# Mutating a nanobody against a Slackia heliotrinireducens TetR-family regulator

Target, a TetR-family transcriptional regulator from Slackia heliotrinireducens (possibly a single domain of it): MARKRNEETVAAIRKAAFEIMLESGYVACTYTELAKLTGIPRTTVQHYLPEKNMIANEFMSCIAELCLQHGRMLAGEDQRPVVVYFLTGQTSHGLYYSTPGLRQFLLDVSASRDLQYAVTPDFYDWYLQMQDIEAPDVCDSVQDAMTFDNGGVYEVHYKCIKDGRVPNIAFLNRRALETLAGIMGVSSEEFDDVVKRYSIDNDTLLKAGAELAAKLRP

Starting nanobody (VHH): QVQLQESGGGLVQAGGSLRLSCAASGNVFGIKETGWYRQAPGKERELVASISAIGATKYADSVKGRFTISRDNAKNTVYLQMNSLKPEDTAVYYCAAATISSRGGRPLLEEEYDYWGQGTQVTVSS

Predicted starting complex, target first:
């Protein structure tokens, strides 16, 4: 009984939050709007969701999982981690730019250090896990490289969205992966070949993104 | 804040199958990684499988190809499908959840899992 009511309350809050973020971005997802949409008292919503950035992190993780699945499909027989990661990142950016709501969500994250810290760099963690490589002396360098690249990527998104344009998605994802791929032993020649073979144009990525966005509806 | 409830354990003959479920309740929005551990009598607890926030999975070598971890986010439930069970799979199986994910390639340590279920017994007879 109590577990079933708890489960129903969590599901209602999640559904409302995802709907708001899909249509209007993160800033619009307030406790007042969640309470209004769910019919659940604001104090109860706050009890279940004491930090709103947790729901933004869950939303981005759902997007990342969907994009990873799509990236694996695009890679076909070439399931090297560097290929899957590069395709997944391009897919993710295509998805975020594909609708006004997701574009606003990406702007909200790009404008806020607190939101950026709430969102895990799930793609980097996945890539490192798939390599099955112990790199003790590179752990700090990997963290610094990830911090540098994430900061740069969010700044590009912020500027591009404010300017009303889409960045060169394949180039941005090449830049974000290049240092990490090198640290993990992918030669410059191999990396250049991956980029040459698997870069996807913006229009193709935006079209795929719009189709994937329909799958995010709770 | 988070409660984990395992189910689906029991007695099964070698070669059989079981599906374990781990239902999470409470403040579930902060969970980033869920794992299944097991502890056989007289042995140390070991990671069997884990699933990250983006669906990335990891398996112990002893279970690869036989066990599958999966997640249903709508039900806040993680599953462990165990096929081709062997007597050496006999153990208490624990669900564990973490509010952090691995960073910089370092896998989560057992102590970095914040929440633990009470365990469910799996017994595989010969």
């Amino acid at each position: 009984m109590a577990r079933k009511r708890n489960e129903e309350t969590v599901a209602a809050i999640r559904k409302a939050a995802f709907e708001i973020m899909l249509e209007s971005g993160y800033v619009a997802c307030t406790y007042t709007e969640l309470a209004k949409l769910t019919g659940i008292p604001r104090t109860t919503v706050q009890h279940y969701l004491p930090e709103k950035n947790m729901i933004a992190n869950e939303f981005m993780s759902c997007i990342a999982e969907l994009c990873l699945q799509h990236g694996r499909m695009l890679a076909g027989e070439d399931q090297r981690p560097v290929v899957v990661y590069f395709l997944t990142g391009q897919t993710s950016h295509g998805l975020y730019y594909s609708t006004p709501g997701l574009r606003q969500f990406l702007l909200d994250v790009s404008a806020s250090r607190d939101l950026q810290y709430a969102v895990t760099p799930d793609f980097y963690d996945w890539y490192l896990q798939m390599q099955d490589i112990e790199a003790p002396d590179v752990c700090d360098s990997v963290q610094d490289a990830m911090t540098f690249d994430n900061g740069g990527v969010y700044e590009v998104h912020y500027k591009c969205i404010k300017d009303g344009r889409v960045p060169n998605i394949a180039f941005l994802n090449r830049r974000a992966l290049e240092t990490l791929a090198g640290i993990m032993g992918v030669s410059s020649e191999e990396f250049d070949d991956v980029v040459k073979r698997y870069s996807i144009d913006n229009d193709t990525l935006l079209k795929a993104g719009a189709e994937l966005a329909a799958k995010l509806r709770p | 804040q988070v409660q984990l409830q395992e189910s689906g354990g029991g007695l099964v003959q070698a070669g059989g199958s079981l599906r374990l479920s781990c239902a999470a309740s409470g403040n579930v929005f902060g969970i980033k990684e869920t794992g299944w551990y097991r502890q056989a009598p007289g042995k140390e607890r070991e990671l069997v499988a884990s699933i990250s926030a983006i669906g990335a999975t990891k398996y112990a070598d002893s279970v690869k190809g036989r066990f599958t971890i999966s997640r249903d986010n709508a039900k806040n439930t993680v599953y462990l499908q165990m096929n081709s069970l062997k007597p050496e799979d006999t153990a208490v199986y624990y669900c564990a959840a973490a509010t952090i994910s691995s960073r910089g390639g370092r896998p989560l340590l057992e102590e970095e899992y914040d929440y633990w279920g009470q365990g469910t017994q799996v017994t595989v007879s010969s």

The site was mostly helical. In the starting model, the binder's CDR1 lay against target Val10, Ile13, Arg14, Leu49, Pro50 and Ile55, and its CDR2 against Ala64, Leu68, Asp122, Phe123 and Trp126. CDR3 reached target Gln129, and the framework made polar contacts with target Arg14 and Glu65. Residues are numbered sequentially along each chain, without an antibody numbering scheme.

All structures and outcomes here are a model's predictions, plausible but untested by experiment. Each step was made on the baseline, the best design up to that point, and compared with it.

## Step 1: F29I + T99Y + S102V

Together, these mutations were predicted to stabilize the complex, and the variant became the baseline. In CDR1, Ile29 kept the contacts Phe29 had made with target Val10, Leu49 and Ile55, but not those with Ile13 and Arg14. In CDR3, Thr99 had made no consistent contact, whereas the longer, aromatic Tyr99 reached target Met54. Val102 gave up the serine's hydrogen bond to target Gln129. A better fit against nonpolar target residues may have outweighed that loss, but this step could not apportion the credit.

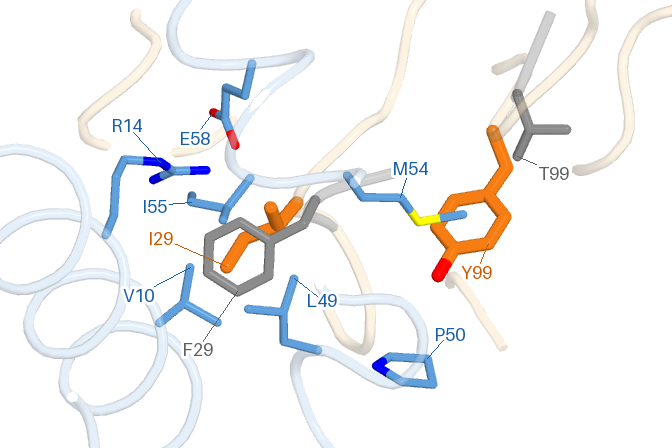
F29I and T99Y near target Val10, Leu49, Met54 and Ile55, with old side chains in gray, new ones in orange and target residues in blue. In every panel, a dashed line is a polar contact in that particular model; the text goes by what most predictions agree on, which may be fewer bonds.

## Step 2: G30R + R103E + P107G

This combination scored far below the baseline and was dropped. Gly30 in CDR1 had grazed target Met54, Asn57 and Glu58. In CDR3, Arg103 had lightly touched target Gln143, and Pro107 had rested against Ala135. The variant could not be placed reliably, so its contacts were unknown. Crowding at position 30, the charge reversal or a looser CDR3 could each have been responsible.

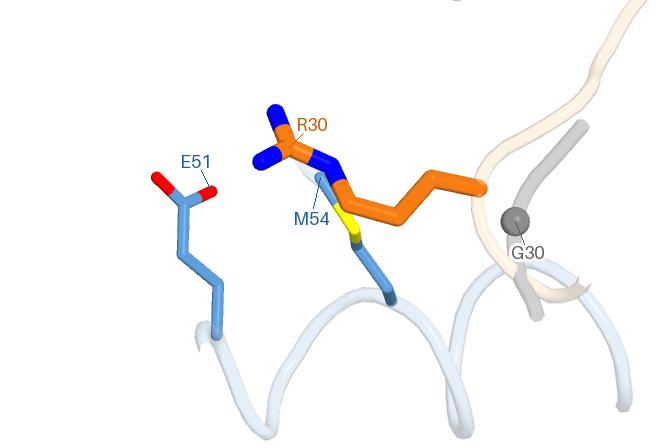
G30R beside target Glu51 and Met54, with the variant laid onto the earlier design's pose.

## Step 3: A53L

Predicted affinity was essentially unchanged, and Ala53 stayed. This CDR2 alanine had only brushed target Ser61 and Glu65, while leucine sat against Ser61. A small polar residue offers little to a hydrophobic side chain, which may be why the added contact brought no benefit.

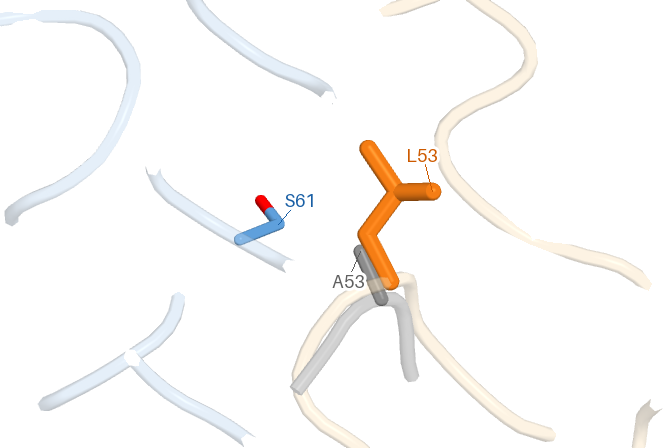
A53L next to target Ser61.

## Step 4: I54G

The I54G variant was expected to be a much weaker binder and was discarded. Ile54 in CDR2 had nestled among target Ser61, Ala64, Phe123 and Trp126, and with glycine there the model found no dependable binding arrangement. Removing the side chain probably emptied a largely hydrophobic pocket and may also have made the loop more flexible.

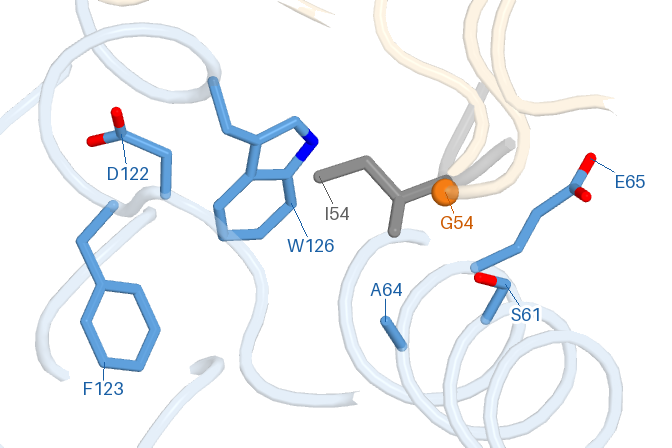
I54G among target Ser61, Ala64, Phe123 and Trp126.

## Step 5: A56I

With A56I, predicted affinity increased, and the mutation joined the baseline. Both alanine and isoleucine at this CDR2 position contacted target Trp126, while the binder's Ile54 lost its own contact with that residue. The larger aliphatic side chain presumably covered the indole ring better than a methyl group had.

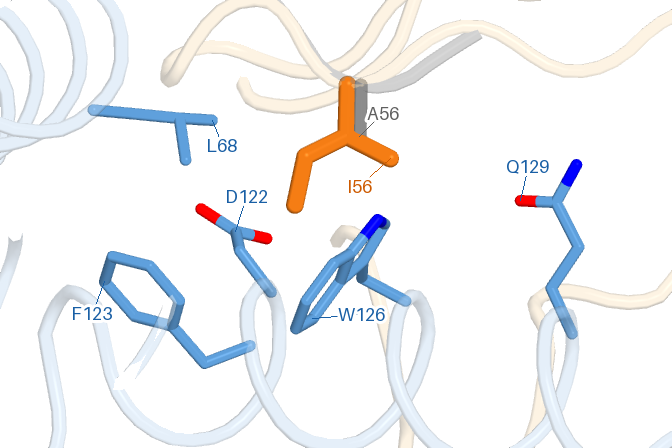
A56I near target Leu68, Phe123, Trp126 and Gln129.

## Step 6: A53L

Tried again with Ile56 present, A53L scored about level with the baseline and was not kept. Where alanine had skimmed target Ser61 and Glu65, leucine now lay against Glu58 and Ser61, and the binder's Ile29 also reached Glu58. These extra contacts again set nonpolar side chains against polar ones, a pairing that apparently earned little.

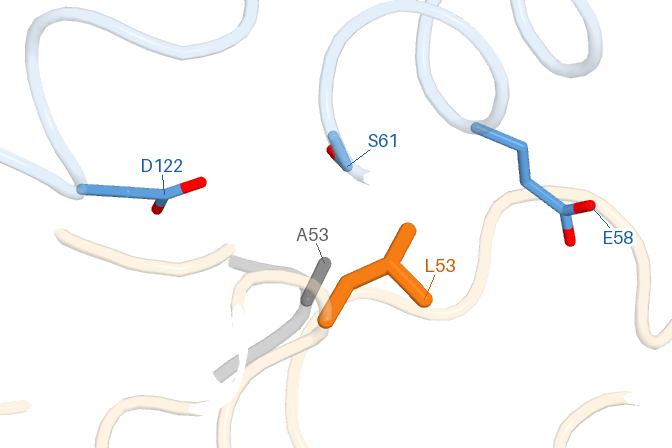
A53L with target Glu58, Ser61 and Asp122.

## Step 7: I54V

Shortening Ile54 to valine was predicted to destabilize the complex, so isoleucine remained. It had touched target Ser61, Ala64, Val119, Asp122 and Phe123, of which valine retained only Ala64. Valine has the same branching but one carbon fewer, and it seemed too short to fill the pocket. The penalty was milder than with glycine.

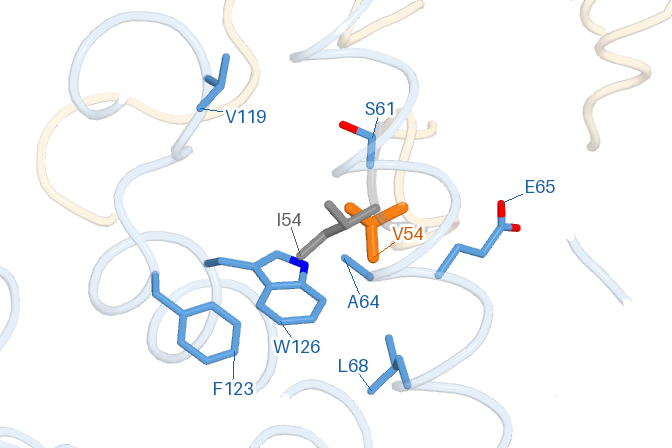
I54V among target Ser61, Ala64, Val119 and Phe123.

## Step 8: I29V

Predicted affinity decreased sharply with I29V, which was set aside. The binder's Ile29 had occupied a hydrophobic patch formed by target Val10, Leu49, Met54 and Ile55. The valine variant yielded no trustworthy model of the complex, so the cause was uncertain, but a shorter side chain may have anchored CDR1 less securely.

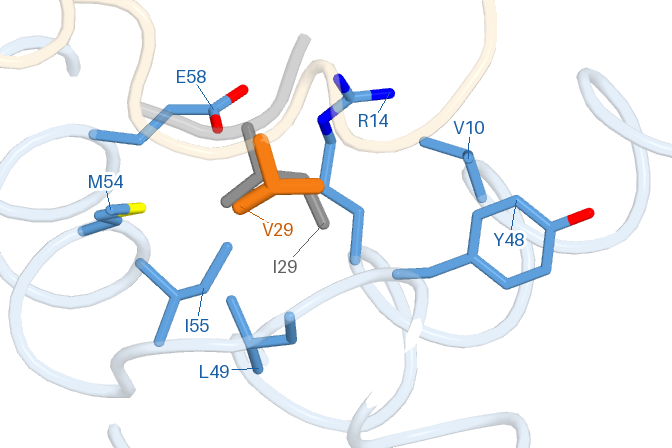
I29V near target Val10, Leu49, Met54 and Ile55.

## Step 9: K32V

K32V fell far below the baseline in predicted affinity, and the lysine was retained. From CDR1, Lys32 had formed a hydrogen bond to the backbone of target Ala118 and a salt bridge with Asp122. Valine, short and uncharged, could do neither and only grazed target Asn57. New contacts appeared elsewhere, from binder Ile29, Ile56 and Arg106 to target Ile13, Gln129 and Ala135 respectively, but they apparently could not replace the lysine's polar interactions.

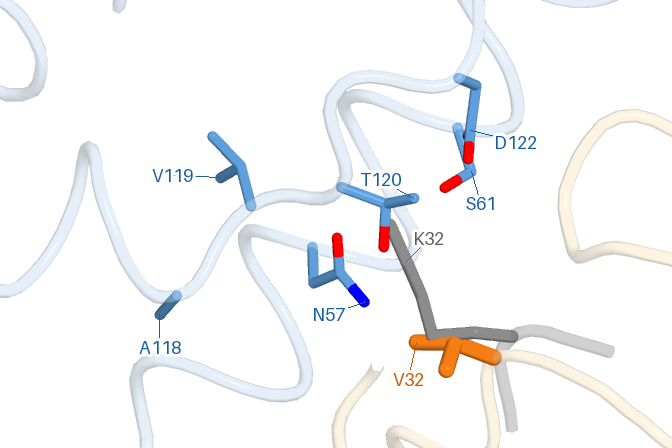
K32V with target Asn57, Ala118 and Asp122.

## Step 10: I29Y

Tyrosine at position 29 was expected to make a far weaker binder and was not adopted. Isoleucine had fitted against target Val10, Leu49, Met54 and Ile55, whereas the tyrosine variant had no reliable placement. A rigid ring with a polar hydroxyl may have suited this patch poorly. Given the valine result, the position seemed sensitive to shape as well as size.

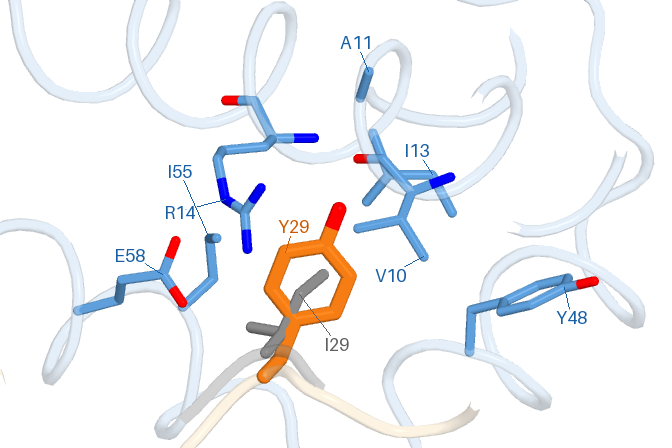
I29Y near target Val10, Ile13, Arg14 and Ile55, with the variant laid onto the earlier design's pose.

## Step 11: A53N

A53N was predicted to destabilize the complex greatly, and Ala53 stayed. In place of alanine's faint contacts with target Ser61 and Glu65, asparagine formed a hydrogen bond to Asn57, and the backbone of binder Ile54 gained one to target Trp126. However, binder Ile29 lost target Met54, Ile54 lost Ala64, and the Gly30 backbone lost its hydrogen bond to Glu58. Since leucine had been tolerated, size alone was an unlikely cause. The polar amide may have drawn the binder into a less favorable position.

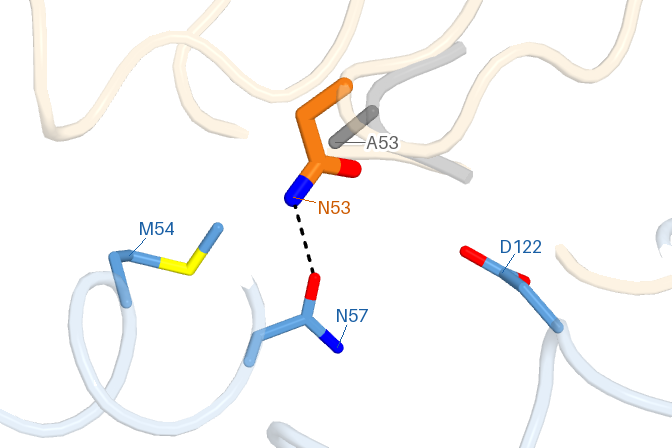
A53N near target Met54, Asn57 and Asp122, with the old binder laid onto the new pose.

## Step 12: I54Y

This variant scored well below the baseline, a large drop, and was discarded. Tyr54 kept target Ser61 and Ala64 but exchanged Val119, Asp122 and Phe123 for Pro121 and Trp126. Binder Ile56 gained a contact with target Gln129, while Lys32 lost both its hydrogen bond to Ala118 and its salt bridge with Asp122. The ring probably did not fit where isoleucine had, and accommodating it may have displaced the lysine from its partners.

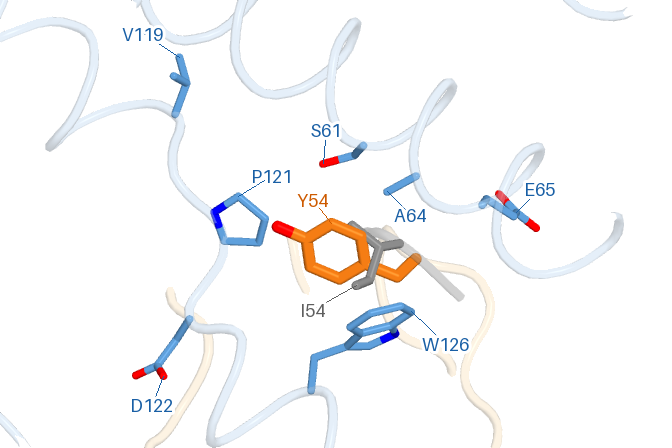
I54Y among target Ser61, Ala64, Pro121, Asp122 and Trp126.

## Step 13: I29F

Restoring the original phenylalanine caused a large decrease in predicted affinity, so Ile29 stayed. Phe29 kept all of isoleucine's partners and added target Ile13 and Arg14. Yet binder Asn27 lost its hydrogen bond to the backbone of target His47, and the Gly30 backbone lost its bond to Glu58. The ring may have pushed the surrounding loop out of place. This reversal suggested that F29I had contributed in step 1, although it left the roles of T99Y and S102V open.

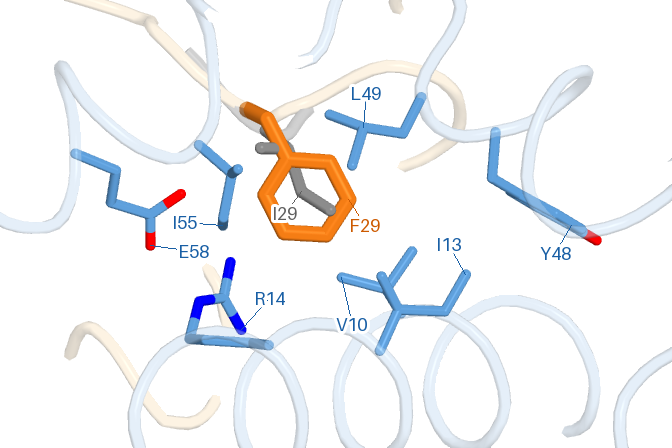
I29F with target Val10, Ile13, Arg14, Leu49, Ile55 and Glu58.

## Step 14: V28I

V28I was expected to bind much more weakly and was not carried forward. Both side chains at this CDR1 position touched target Val10, so the local contacts did not explain the drop. Farther along the loop, Lys32 lost its salt bridge with target Asp122, perhaps because the extra carbon shifted CDR1.

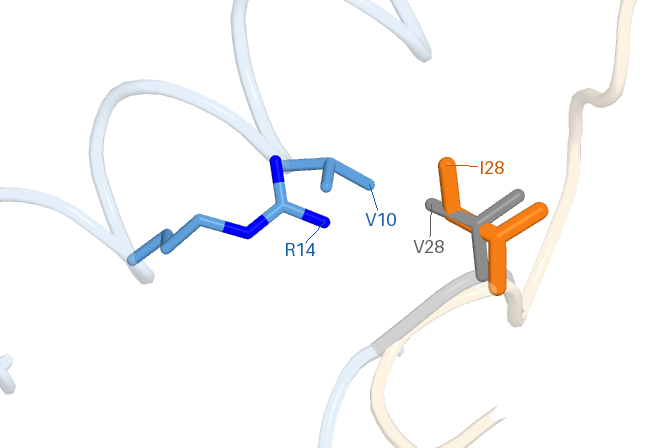
V28I beside target Val10 and Arg14.

## Step 15: K58R

The K58R variant scored above the baseline and replaced it. Lys58 in CDR2 had formed a salt bridge with target Asp125, whereas arginine lay against Gln129 and hydrogen-bonded to it. The broad, flat guanidinium group keeps the positive charge while offering more hydrogen-bond donors, which may have suited this polar stretch of helix.

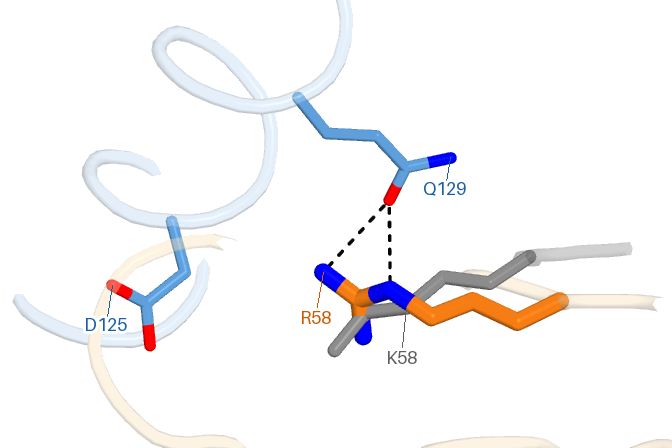
K58R with target Asp125 and Gln129.

## Step 16: E33I

E33I was predicted to stabilize the complex and entered the baseline. Neither glutamate nor isoleucine at this CDR1 position made a lasting contact with the target, but the neighboring Lys32 gained a hydrogen bond to target Ser61. The effect was probably indirect. Isoleucine may have helped position the lysine, or it may have helped to remove a negative charge from a binder facing several acidic target residues.

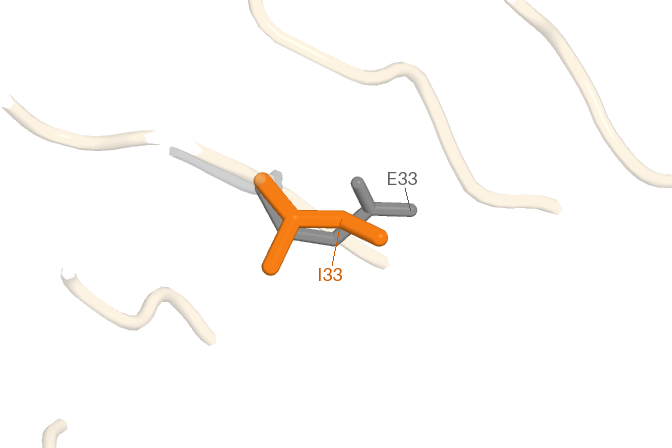
E33I, with no target residue close enough to be drawn.

## The final design

The best design carried F29I + E33I + A56I + K58R + T99Y + S102V and was expected to be a far stronger binder than the starting nanobody.

Final sequence: QVQLQESGGGLVQAGGSLRLSCAASGNVIGIKITGWYRQAPGKERELVASISAIGITRYADSVKGRFTISRDNAKNTVYLQMNSLKPEDTAVYYCAAAYISVRGGRPLLEEEYDYWGQGTQVTVSS

Its interface was modelled with confidence. Binder Arg58 now formed a salt bridge with target Asp125 while still touching Gln129. In CDR3, Ser101 hydrogen-bonded to target Asp122, and Val102 rested against Pro121 and Asp125.

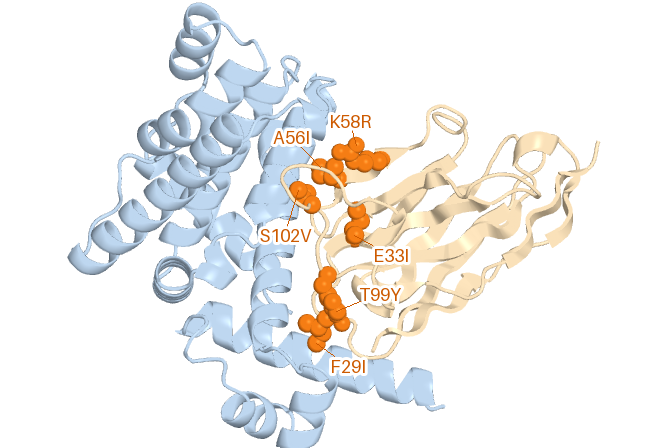
The whole final complex, with the target in pale blue, the binder in pale orange and side chains that differ from the start as orange spheres.

## What this target wants from a binder

The predictions favored two closely fitted aliphatic anchors: binder Ile29 against target Val10, Leu49, Met54 and Ile55, and binder Ile54 against Ser61, Ala64, Asp122 and Phe123. They also favored Lys32, whose long, charged side chain reached target Ser61, Asp122 and the Ala118 backbone. Around this core they preferred isoleucine at 56 against target Trp126, arginine at 58 near Asp125 and Gln129, and isoleucine over glutamate at 33. Tyr99, Val102 and the framework contacts from Arg71, Asn73 and Asn76 were part of the final interface but were never tested individually.

The predictions argued against smaller or aromatic side chains at 29 and 54, valine at 32, isoleucine at 28, asparagine at 53, and the combination G30R + R103E + P107G. Leucine at 53 offered no gain. Added contacts were a poor guide when they came at the cost of the polar interactions made by CDR1.